User: The target is an HTH cro/C1-type domain-containing protein from Clostridia. The chosen site mixes exposed phenylalanines and isoleucines with loop backbone that can hydrogen-bond, plus a few charges. How can a nanobody satisfy all of that at once?
Target sequence: MKNRIAEYRKKAGMSQDQLSKKIGISRPYLSDIERGIKIPGAIIVKKICNILKTNFEALFFTEDVHYSEHILLKTAGRER
Starting nanobody: QVQLQESGGGLVQAGGSLRLSCAASGRTSSIFVVGWFRQAPGKEREFVAAIFWKSGVTNYADSVKGRFTISRDNAKNTVYLQMNSLKPEDTAVYYCAAMDDSGIYGTYSYWGQGTQVTVSS

A model of the two together, with the target as the first chain:
Amino acid sequence: MKNRIAEYRKKAGMSQDQLSKKIGISRPYLSDIERGIKIPGAIIVKKICNILKTNFEALFFTEDVHYSEHILLKTAGRER
Amino acid sequence: QVQLQESGGGLVQAGGSLRLSCAASGRTSSIFVVGWFRQAPGKEREFVAAIFWKSGVTNYADSVKGRFTISRDNAKNTVYLQMNSLKPEDTAVYYCAAMDDSGIYGTYSYWGQGTQVTVSS
């Protein structure tokens, strides 16, 4: 299941080690989640949203559907 | 417990459409994610699409993106998979699966019996 967790983690300036510790899971499990190999359980999803200051739509949104409509309207002059 | 019943499978020509249904019963308020999976003969089961029960957020495998749409009906407790522009490689048994909202690890604990989809050339 594709997601943007790694993107949001990096924007927050966090390593996988730091985020996995805050969540209370192993770093390898976090890596599998970020790569879309494994799906996190409901408890883990809630913790990730709280720690990274975001929501389900931002994290599990495919890169080119609902998210891009809103962004295109806001970034009409976006750059190279 | 959650029980899942698939329906809507069948035989269709390439380029055609089918709509699969997954009716959920039991403790449906505890559902976190409903997913569709498929398994072709001699192949491993693969992810097709998922919908988060409360938020309605959707996620798709690359092989079906733009052709398949997962949705949840206002009649509630039913998830649909609209399959358009079907190809012979979409031929498989399609399974509905559910994950409840109590797990730390993402496990689909509830599975339907499967419905056959056959796409002829």

Model: It has to offer hydrophobic surface in some places and polar groups in others. On the target, Met1, Ile43, Ile44, Val45, Phe56 and Phe60 are greasy, Pro40 and Gly41 lie in a loop, and Lys2, Lys38 and Glu57 carry charge. In the starting nanobody, Phe32 in CDR1 covers target Gly41, Ala42, Val45 and Phe56. From CDR2, Phe52, Ser55 and Val57 meet Phe56, while Asn59 rests on Met1. In CDR3, the backbone of Gly103 pairs with Ala42 and Ile43, and Tyr105 lies against Tyr29.

Numbers simply count along each chain, not by an antibody scheme. Both the structures and the verdicts on binding are computed from modelled complexes; nothing here is measured. Each round is compared with the parent, the best design so far.

User: Take Phe32Trp+Gly103Thr, one mutation in CDR1 and one in CDR3. How does the pair fare?

Model: Predicted binding is much stronger with Phe32Trp+Gly103Thr, so both join the parent. Trp32 keeps all four of Phe32's neighbours, and its side chain adds a hydrogen bond to the backbone of target Pro40. Thr103 preserves the backbone pairing with Ala42 and Ile43. Trp probably suits this spot because it is both aromatic and partly polar, but the pair doesn't show how much each mutation contributes.

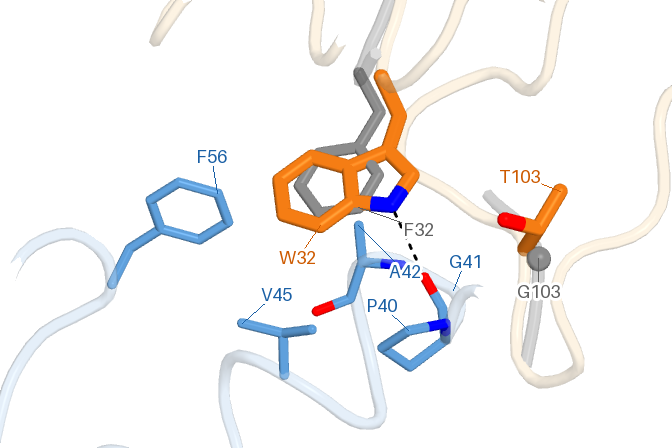
Phe32Trp and Gly103Thr, with the old side chains in gray, the new ones in orange, and target Pro40, Gly41, Ala42, Val45 and Phe56 in blue. These views use one predicted model apiece and draw its polar contacts as dashes; the text goes by what most predictions agree on, which may be fewer bonds.

User: Next is Asp101Tyr+Ser102Phe, at two CDR3 positions that only graze target Ala42 and Ile43. What changes?

Model: For Asp101Tyr+Ser102Phe, predicted affinity falls, and the parent stays. Tyr101 now rests on Ala42, but Phe102 gains little. Meanwhile the backbone bonds from Thr103 to Ala42 and Ile43 disappear, as does the one from Ile104 to Gly41. Perhaps two bulky rings disturb the loop backbone that holds CDR3 in place.

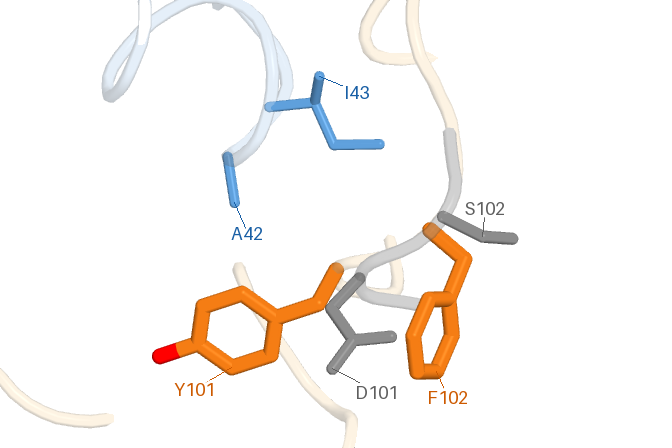
Asp101Tyr and Ser102Phe beside target Ala42 and Ile43.

User: Ser55 sits in CDR2 against target Phe56. What does Ser55Leu do?

Model: Predicted binding is weaker with Ser55Leu, so Ser55 remains. Leu55 still covers Phe56 and also reaches Glu57, so the contact list alone doesn't explain the drop. One possibility is that a purely greasy side chain is a poor neighbour for the charged Glu57.

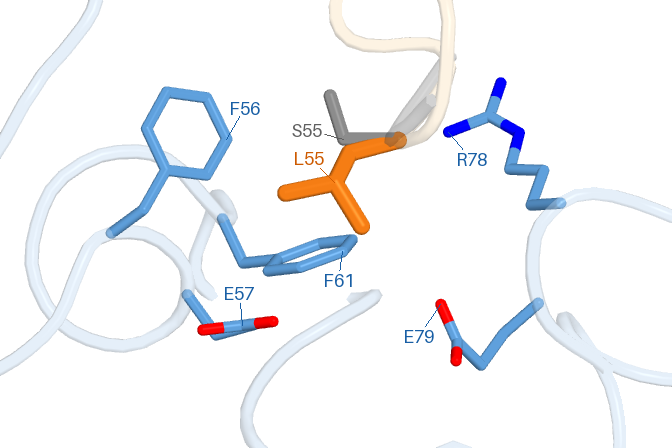
Ser55Leu near target Phe56, Glu57, Phe61, Arg78 and Glu79, with the old binder laid onto the new pose.

User: Now Val57Leu+Tyr105Leu, which puts leucine in both CDR2 and CDR3. What is the result?

Model: Predicted affinity is essentially unchanged by Val57Leu+Tyr105Leu, and the parent is kept. Leu57 holds on to Phe56, Phe60 and Phe61 and adds Met1. Leu105 stays on Tyr29 but loses Ile44. Both new side chains are still hydrophobic, which may be why little changes, though opposing effects could also cancel.

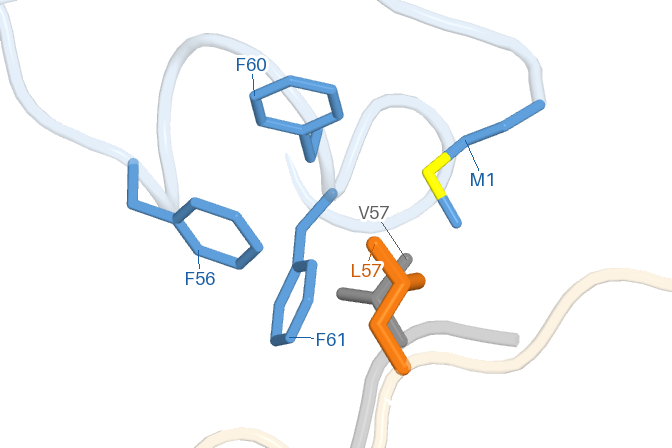
Val57Leu beside target Met1, Phe56, Phe60 and Phe61.

User: What if the same CDR3 tyrosine becomes acidic, as Tyr105Asp?

Model: With Tyr105Asp, predicted affinity decreases, so the tyrosine stays. Asp105 keeps its backbone hydrogen bond to Tyr29 and some contact with that residue, but no longer touches Ile44. The backbone bond from Ile104 to Gly41 goes too. A charged side chain is probably a poor match for a pocket lined by isoleucine and tyrosine.

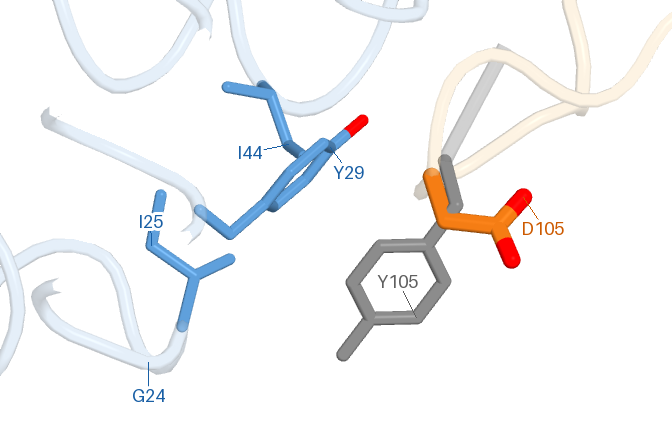
Tyr105Asp near target Gly24, Ile25, Tyr29 and Ile44.

User: Consider Trp32Met+Thr58Trp. Trp32 is the CDR1 residue brought in earlier, and Thr58 in CDR2 lies at the margin near target Met1. How does that score?

Model: Predicted binding is much weaker for Trp32Met+Thr58Trp, and neither mutation is kept. The model finds no reliable placement for this variant, so its new contacts can't be read. Met32 has neither the aromatic ring nor the polar group that Trp32 uses at Phe56 and Pro40, which may matter, but Thr58Trp could be equally to blame.

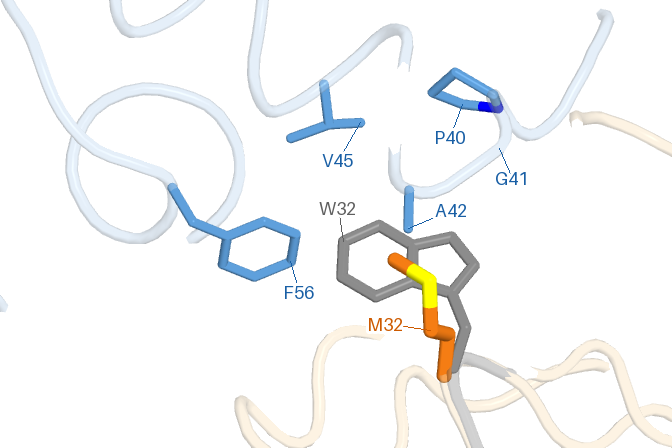
Trp32Met near target Pro40, Gly41, Ala42, Val45 and Phe56, with the variant laid onto the earlier design's pose.

User: Phe52 in CDR2 touches target Met1, Ile39 and Phe56. What does Phe52Tyr bring?

Model: Phe52Tyr leaves predicted binding about the same, so the parent keeps Phe52. Tyr52 meets the same three residues, and its hydroxyl gains no listed partner. The shared aromatic ring probably accounts for the similarity.

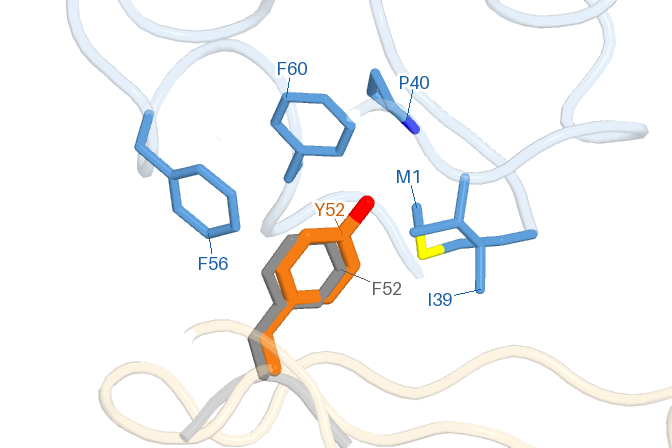
Phe52Tyr near target Met1, Ile39, Pro40, Phe56 and Phe60.

User: Gly106 in CDR3 has only light contact with target Tyr29, Ile39, Pro40 and Gly41. How about Gly106Tyr?

Model: Predicted affinity falls sharply with Gly106Tyr, and glycine stays for now. The complex can't be modelled with confidence, so there are no trustworthy new contacts to describe. The likeliest problem is size, since a large ring replaces a residue with no side chain.

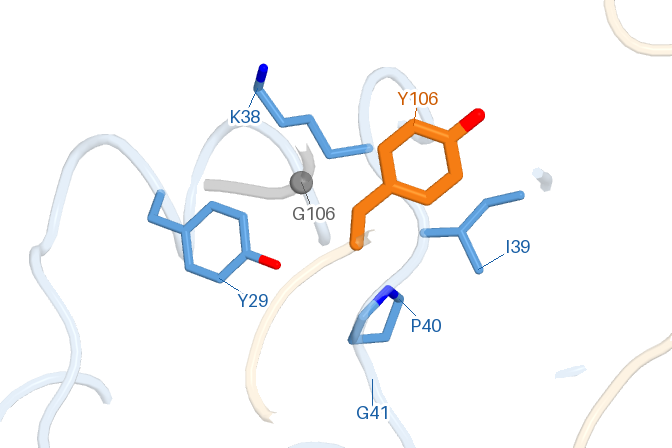
Gly106Tyr beside target Tyr29, Lys38, Ile39, Pro40 and Gly41.

User: Asn59, at the far end of CDR2, rests on target Met1. What about Asn59Phe?

Model: Predicted binding becomes much weaker with Asn59Phe, so Asn59 is retained. Again the model gives no dependable pose. Phe is bulkier than Asn and lacks its polar amide; either difference could be responsible.

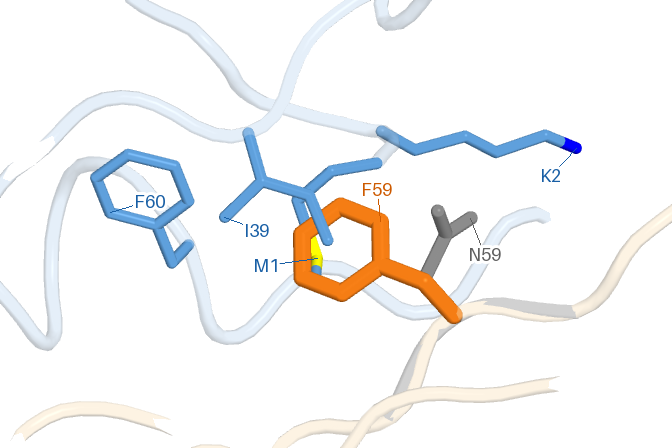
Asn59Phe near target Met1, Lys2, Ile39 and Phe60, with the variant laid onto the earlier design's pose.

User: Then Lys54Asn+Gly106Asp. Lys54 in CDR2 has no lasting contact with the target, and Gly106 is the CDR3 glycine from before. What happens?

Model: Predicted affinity rises with Lys54Asn+Gly106Asp, and both mutations enter the parent. Asn54 still makes no steady contact. Asp106 bonds to Tyr29 through both its backbone and its side chain, and forms a salt bridge with Lys38 in this model. An acidic group plausibly suits that polar, positively charged corner, although the two mutations were never separated.

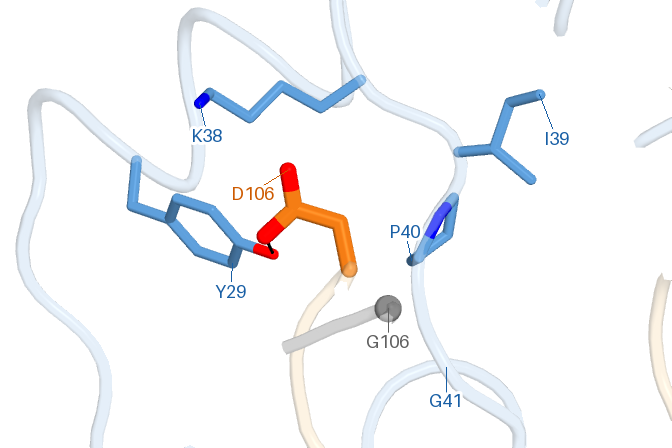
Gly106Asp beside target Tyr29, Lys38, Ile39, Pro40 and Gly41.

User: Back to CDR2, where Ser55 now touches target Phe56 and Phe61. What does Ser55Trp do?

Model: Predicted binding is stronger with Ser55Trp, which joins the parent. Trp55 covers Phe56 and Phe61, extends to Glu57, and hydrogen-bonds to that glutamate. It probably works by pairing a broad aromatic surface with a polar group, a combination that leucine lacks.

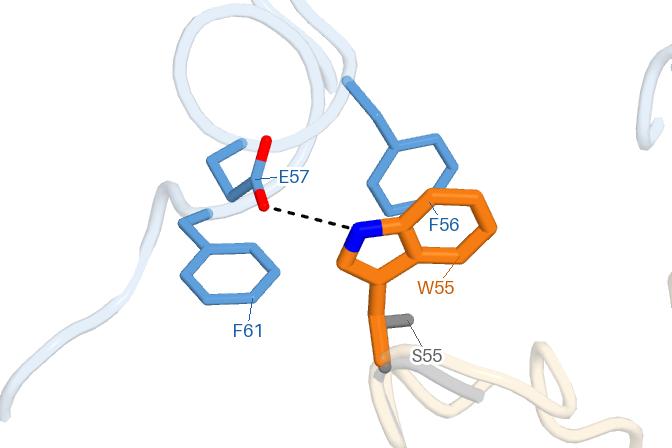
Ser55Trp beside target Phe56, Glu57 and Phe61.

User: And Trp55Ala, which trims that same side chain?

Model: Trp55Ala makes predicted affinity drop by a large margin, so Trp55 stays. Ala55 still touches Phe56 and Phe61, but contact with Glu57 and its hydrogen bond are gone. Phe52 and Val57 pick up Phe60 without making up for it. As the only mutation here, this points to the Trp side chain itself, likely its aromatic bulk, its polar group, or both.

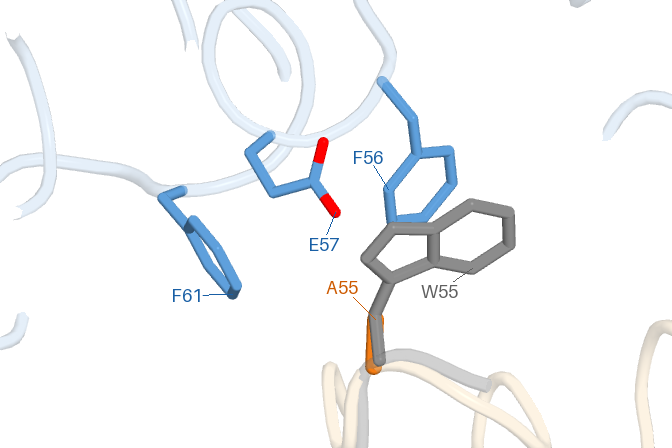
Trp55Ala beside target Phe56, Glu57 and Phe61.

User: What of Trp32Phe+Trp55Gly, which alters a tryptophan in CDR1 and another in CDR2?

Model: Predicted binding is far weaker with Trp32Phe+Trp55Gly, and the parent is unchanged. Phe32 keeps Gly41, Ala42, Val45 and Phe56 but loses the bond to Pro40's backbone. Gly55 has no side chain and only brushes Phe56. Losing Trp55 would fit the result, given the alanine variant, but the share due to Trp32Phe is unknown.

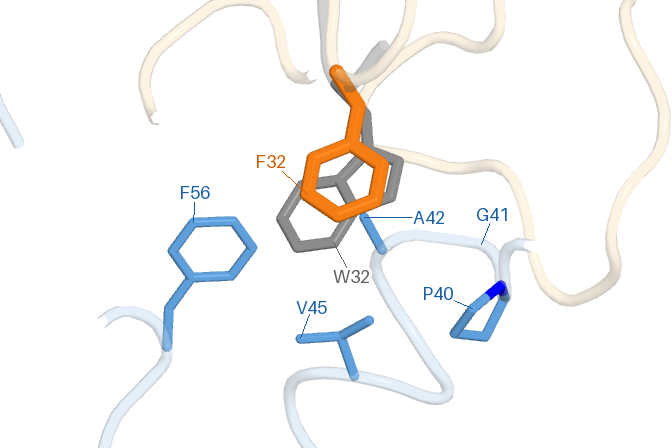
Trp32Phe near target Pro40, Gly41, Ala42, Val45 and Phe56.

User: Tyr105 in CDR3 now contacts target Ile25, Tyr29 and Ile44. What does Tyr105Gly do?

Model: With Tyr105Gly, predicted affinity decreases greatly, so Tyr105 remains. Gly105 keeps the backbone bond to Gly41, but all three side-chain contacts vanish. Ile104 also loses its backbone bond to Gly41, and Asp106 its side-chain bond to Tyr29. The simplest reading is that the pocket needs a side chain to fill it.

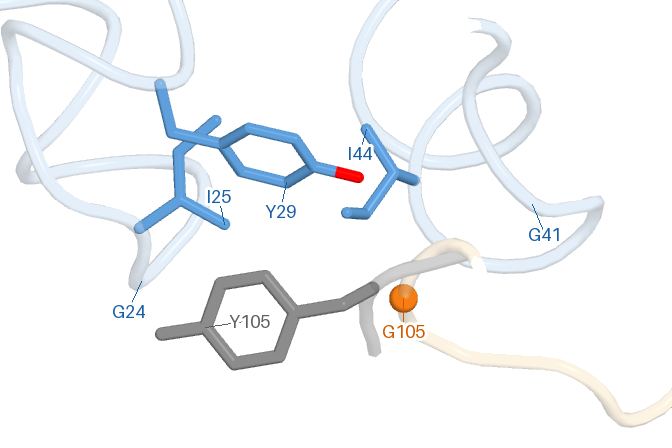
Tyr105Gly near target Gly24, Ile25, Tyr29, Gly41 and Ile44.

User: Thr58Ile+Tyr108Lys changes two lightly engaged residues: Thr58 in CDR2, near target Met1 and His66, and Tyr108 in CDR3, near Ile39. How does it come out?

Model: Predicted binding is much weaker for Thr58Ile+Tyr108Lys, and both original residues stay. No trustworthy pose emerges, so the contacts don't explain the loss. Placing a charged lysine near Ile39 is one plausible fault, but Thr58Ile can't be cleared.

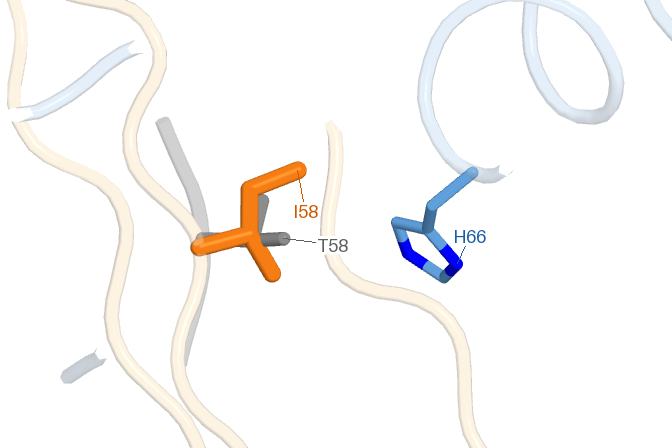
Thr58Ile near target His66, with the variant laid onto the earlier design's pose.

User: Ala50 lies in CDR2 close to target Ile39. What does Ala50Ile+Trp55Met give?

Model: Ala50Ile+Trp55Met sends predicted affinity down steeply, and the parent stands. Ile50 gains Met1 and Ile39, yet Met55 keeps only Phe56, losing Phe61 and Glu57. Asn59's side-chain bond to the backbone of Met1 is lost, along with Tyr105's backbone bond to Gly41. Methionine can't supply Trp55's aromatic ring or polar group, though Ala50Ile may add to the damage.

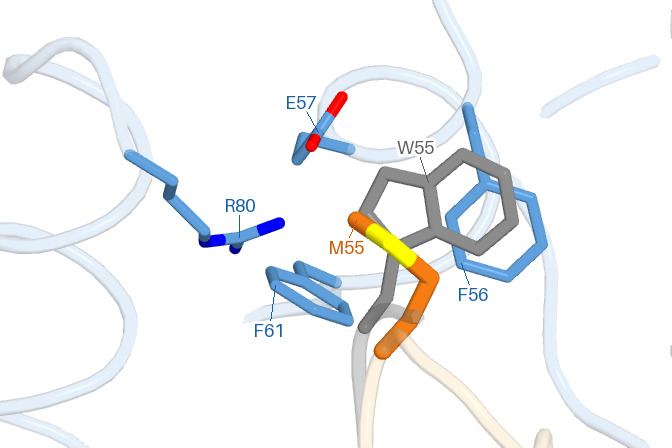
Trp55Met near target Phe56, Glu57, Phe61 and Arg80.

User: How about Trp32Lys+Val57Tyr, in CDR1 and CDR2?

Model: Predicted binding is much weaker with Trp32Lys+Val57Tyr, so neither is adopted. The modelled pose is too uncertain to interpret. Lys32 would set a charge where Trp32 lies against Ala42, Val45 and Phe56, a likely mismatch, while Tyr57 puts a larger, more polar side chain where Val57 meets Met1, Phe56 and Phe61. The two effects can't be told apart.

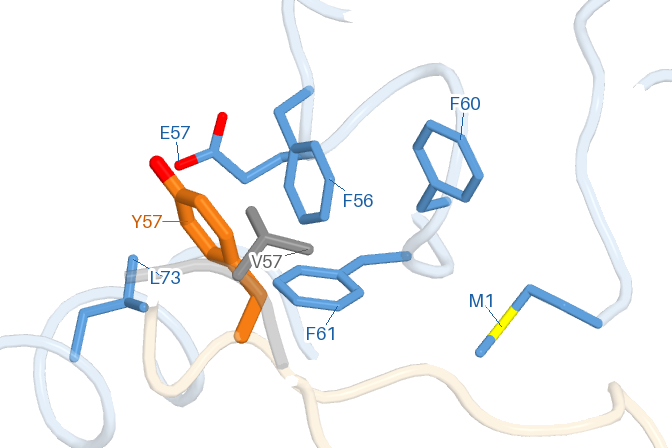
Val57Tyr near target Met1, Phe56, Glu57, Phe60, Phe61 and Leu73.

User: And Thr103Tyr+Tyr105Asn, both in CDR3?

Model: Predicted affinity falls heavily with Thr103Tyr+Tyr105Asn, and the parent keeps Thr103 and Tyr105. The binder shifts on the target. Tyr103 loses the backbone pairing with Ala42 and Ile43, and Asn105 has only slight contact with Tyr29, Gly41 and Ile44. A small polar side chain probably fills the Tyr105 pocket poorly, but the bulkier residue at 103 may also be at fault.

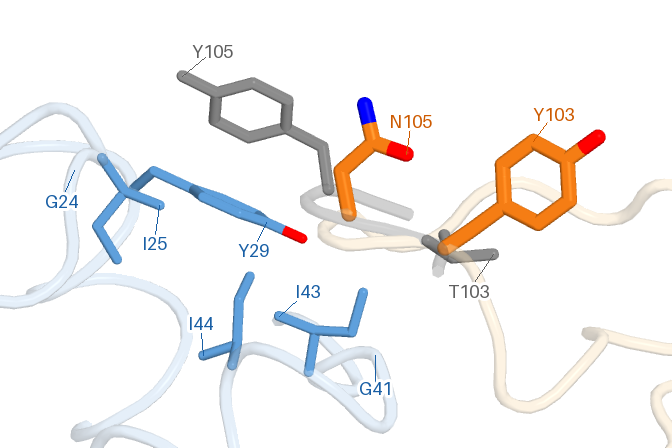
Thr103Tyr and Tyr105Asn near target Gly24, Ile25, Tyr29, Gly41, Ile43 and Ile44.

User: What about Trp32Phe+Asn59Met, in CDR1 and CDR2?

Model: Predicted binding is much weaker with Trp32Phe+Asn59Met, and the parent is retained. Phe32 loses both Phe56 and the bond to Pro40's backbone. Met59 touches Met1, Ile37 and Ile39 but gives up Asn59's bond to the backbone of Met1. Both mutations remove a polar group that was hydrogen-bonded, which may be the shared cost, though neither was tested alone.

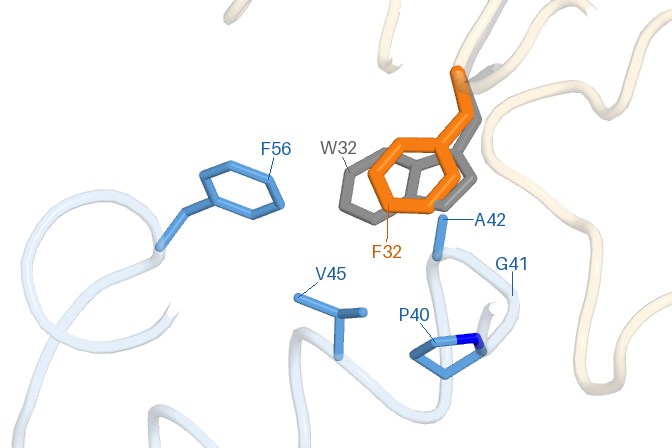
Trp32Phe near target Pro40, Gly41, Ala42, Val45 and Phe56.

User: Which design is best overall?

Model: It is the parent carrying Phe32Trp, Lys54Asn, Ser55Trp, Gly103Thr and Gly106Asp. Its predicted binding is much stronger than the starting nanobody's, and its modelled interface is confident.
Final nanobody: QVQLQESGGGLVQAGGSLRLSCAASGRTSSIWVVGWFRQAPGKEREFVAAIFWNWGVTNYADSVKGRFTISRDNAKNTVYLQMNSLKPEDTAVYYCAAMDDSTIYDTYSYWGQGTQVTVSS

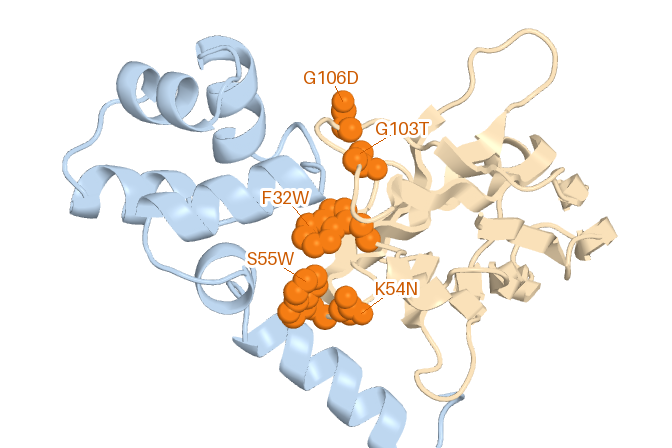
The whole final complex, with the target in pale blue, the binder in pale orange, and the side chains that differ from the start as orange spheres.

User: So what does this target want from a binder?

Model: The predictions favor large aromatic side chains that also carry a polar group, set against the greasy helix surface. The clearest case is position 55, where Trp meets Phe56, Phe61 and Glu57: Leu does worse than Ser, and Ala does far worse than Trp. Gly and Met also fail there, though in pairs. Position 32 appears to want Trp as well, covering Ala42, Val45 and Phe56 while bonding to Pro40's backbone, but every test there came with a second mutation.

Position 105 needs a side chain that fills the pocket around Ile25, Tyr29 and Ile44. Tyr serves well, and Leu is tolerated alongside Val57Leu. Asp is worse, Gly is much worse, and Asn fails in a pair. At position 52, Phe and Tyr are interchangeable.

Polar groups matter at the edges. Asn59 suits the backbone of Met1, and Phe there is strongly disfavored. At 106, Tyr is strongly disfavored, while Asp looks promising beside Tyr29. Its salt bridge with Lys38 is less certain, because it is absent from the final model's contacts.

In CDR3, it seems wise to protect the backbone pairing of residue 103 with Ala42 and Ile43. Bulky changes at 101 and 102 together, or at 103 in a pair, go with its loss. At 57, a modest hydrophobic residue is the safe choice: Val works and Leu is tolerated in a pair. Changes at 50, 58 and 108 appear only in failed pairs, so they warrant caution rather than a rule.

The broader lesson is that added contact is not enough. Leu55, Ile50 and Met59 all touch more of the target, yet each belongs to a variant with weaker predicted binding.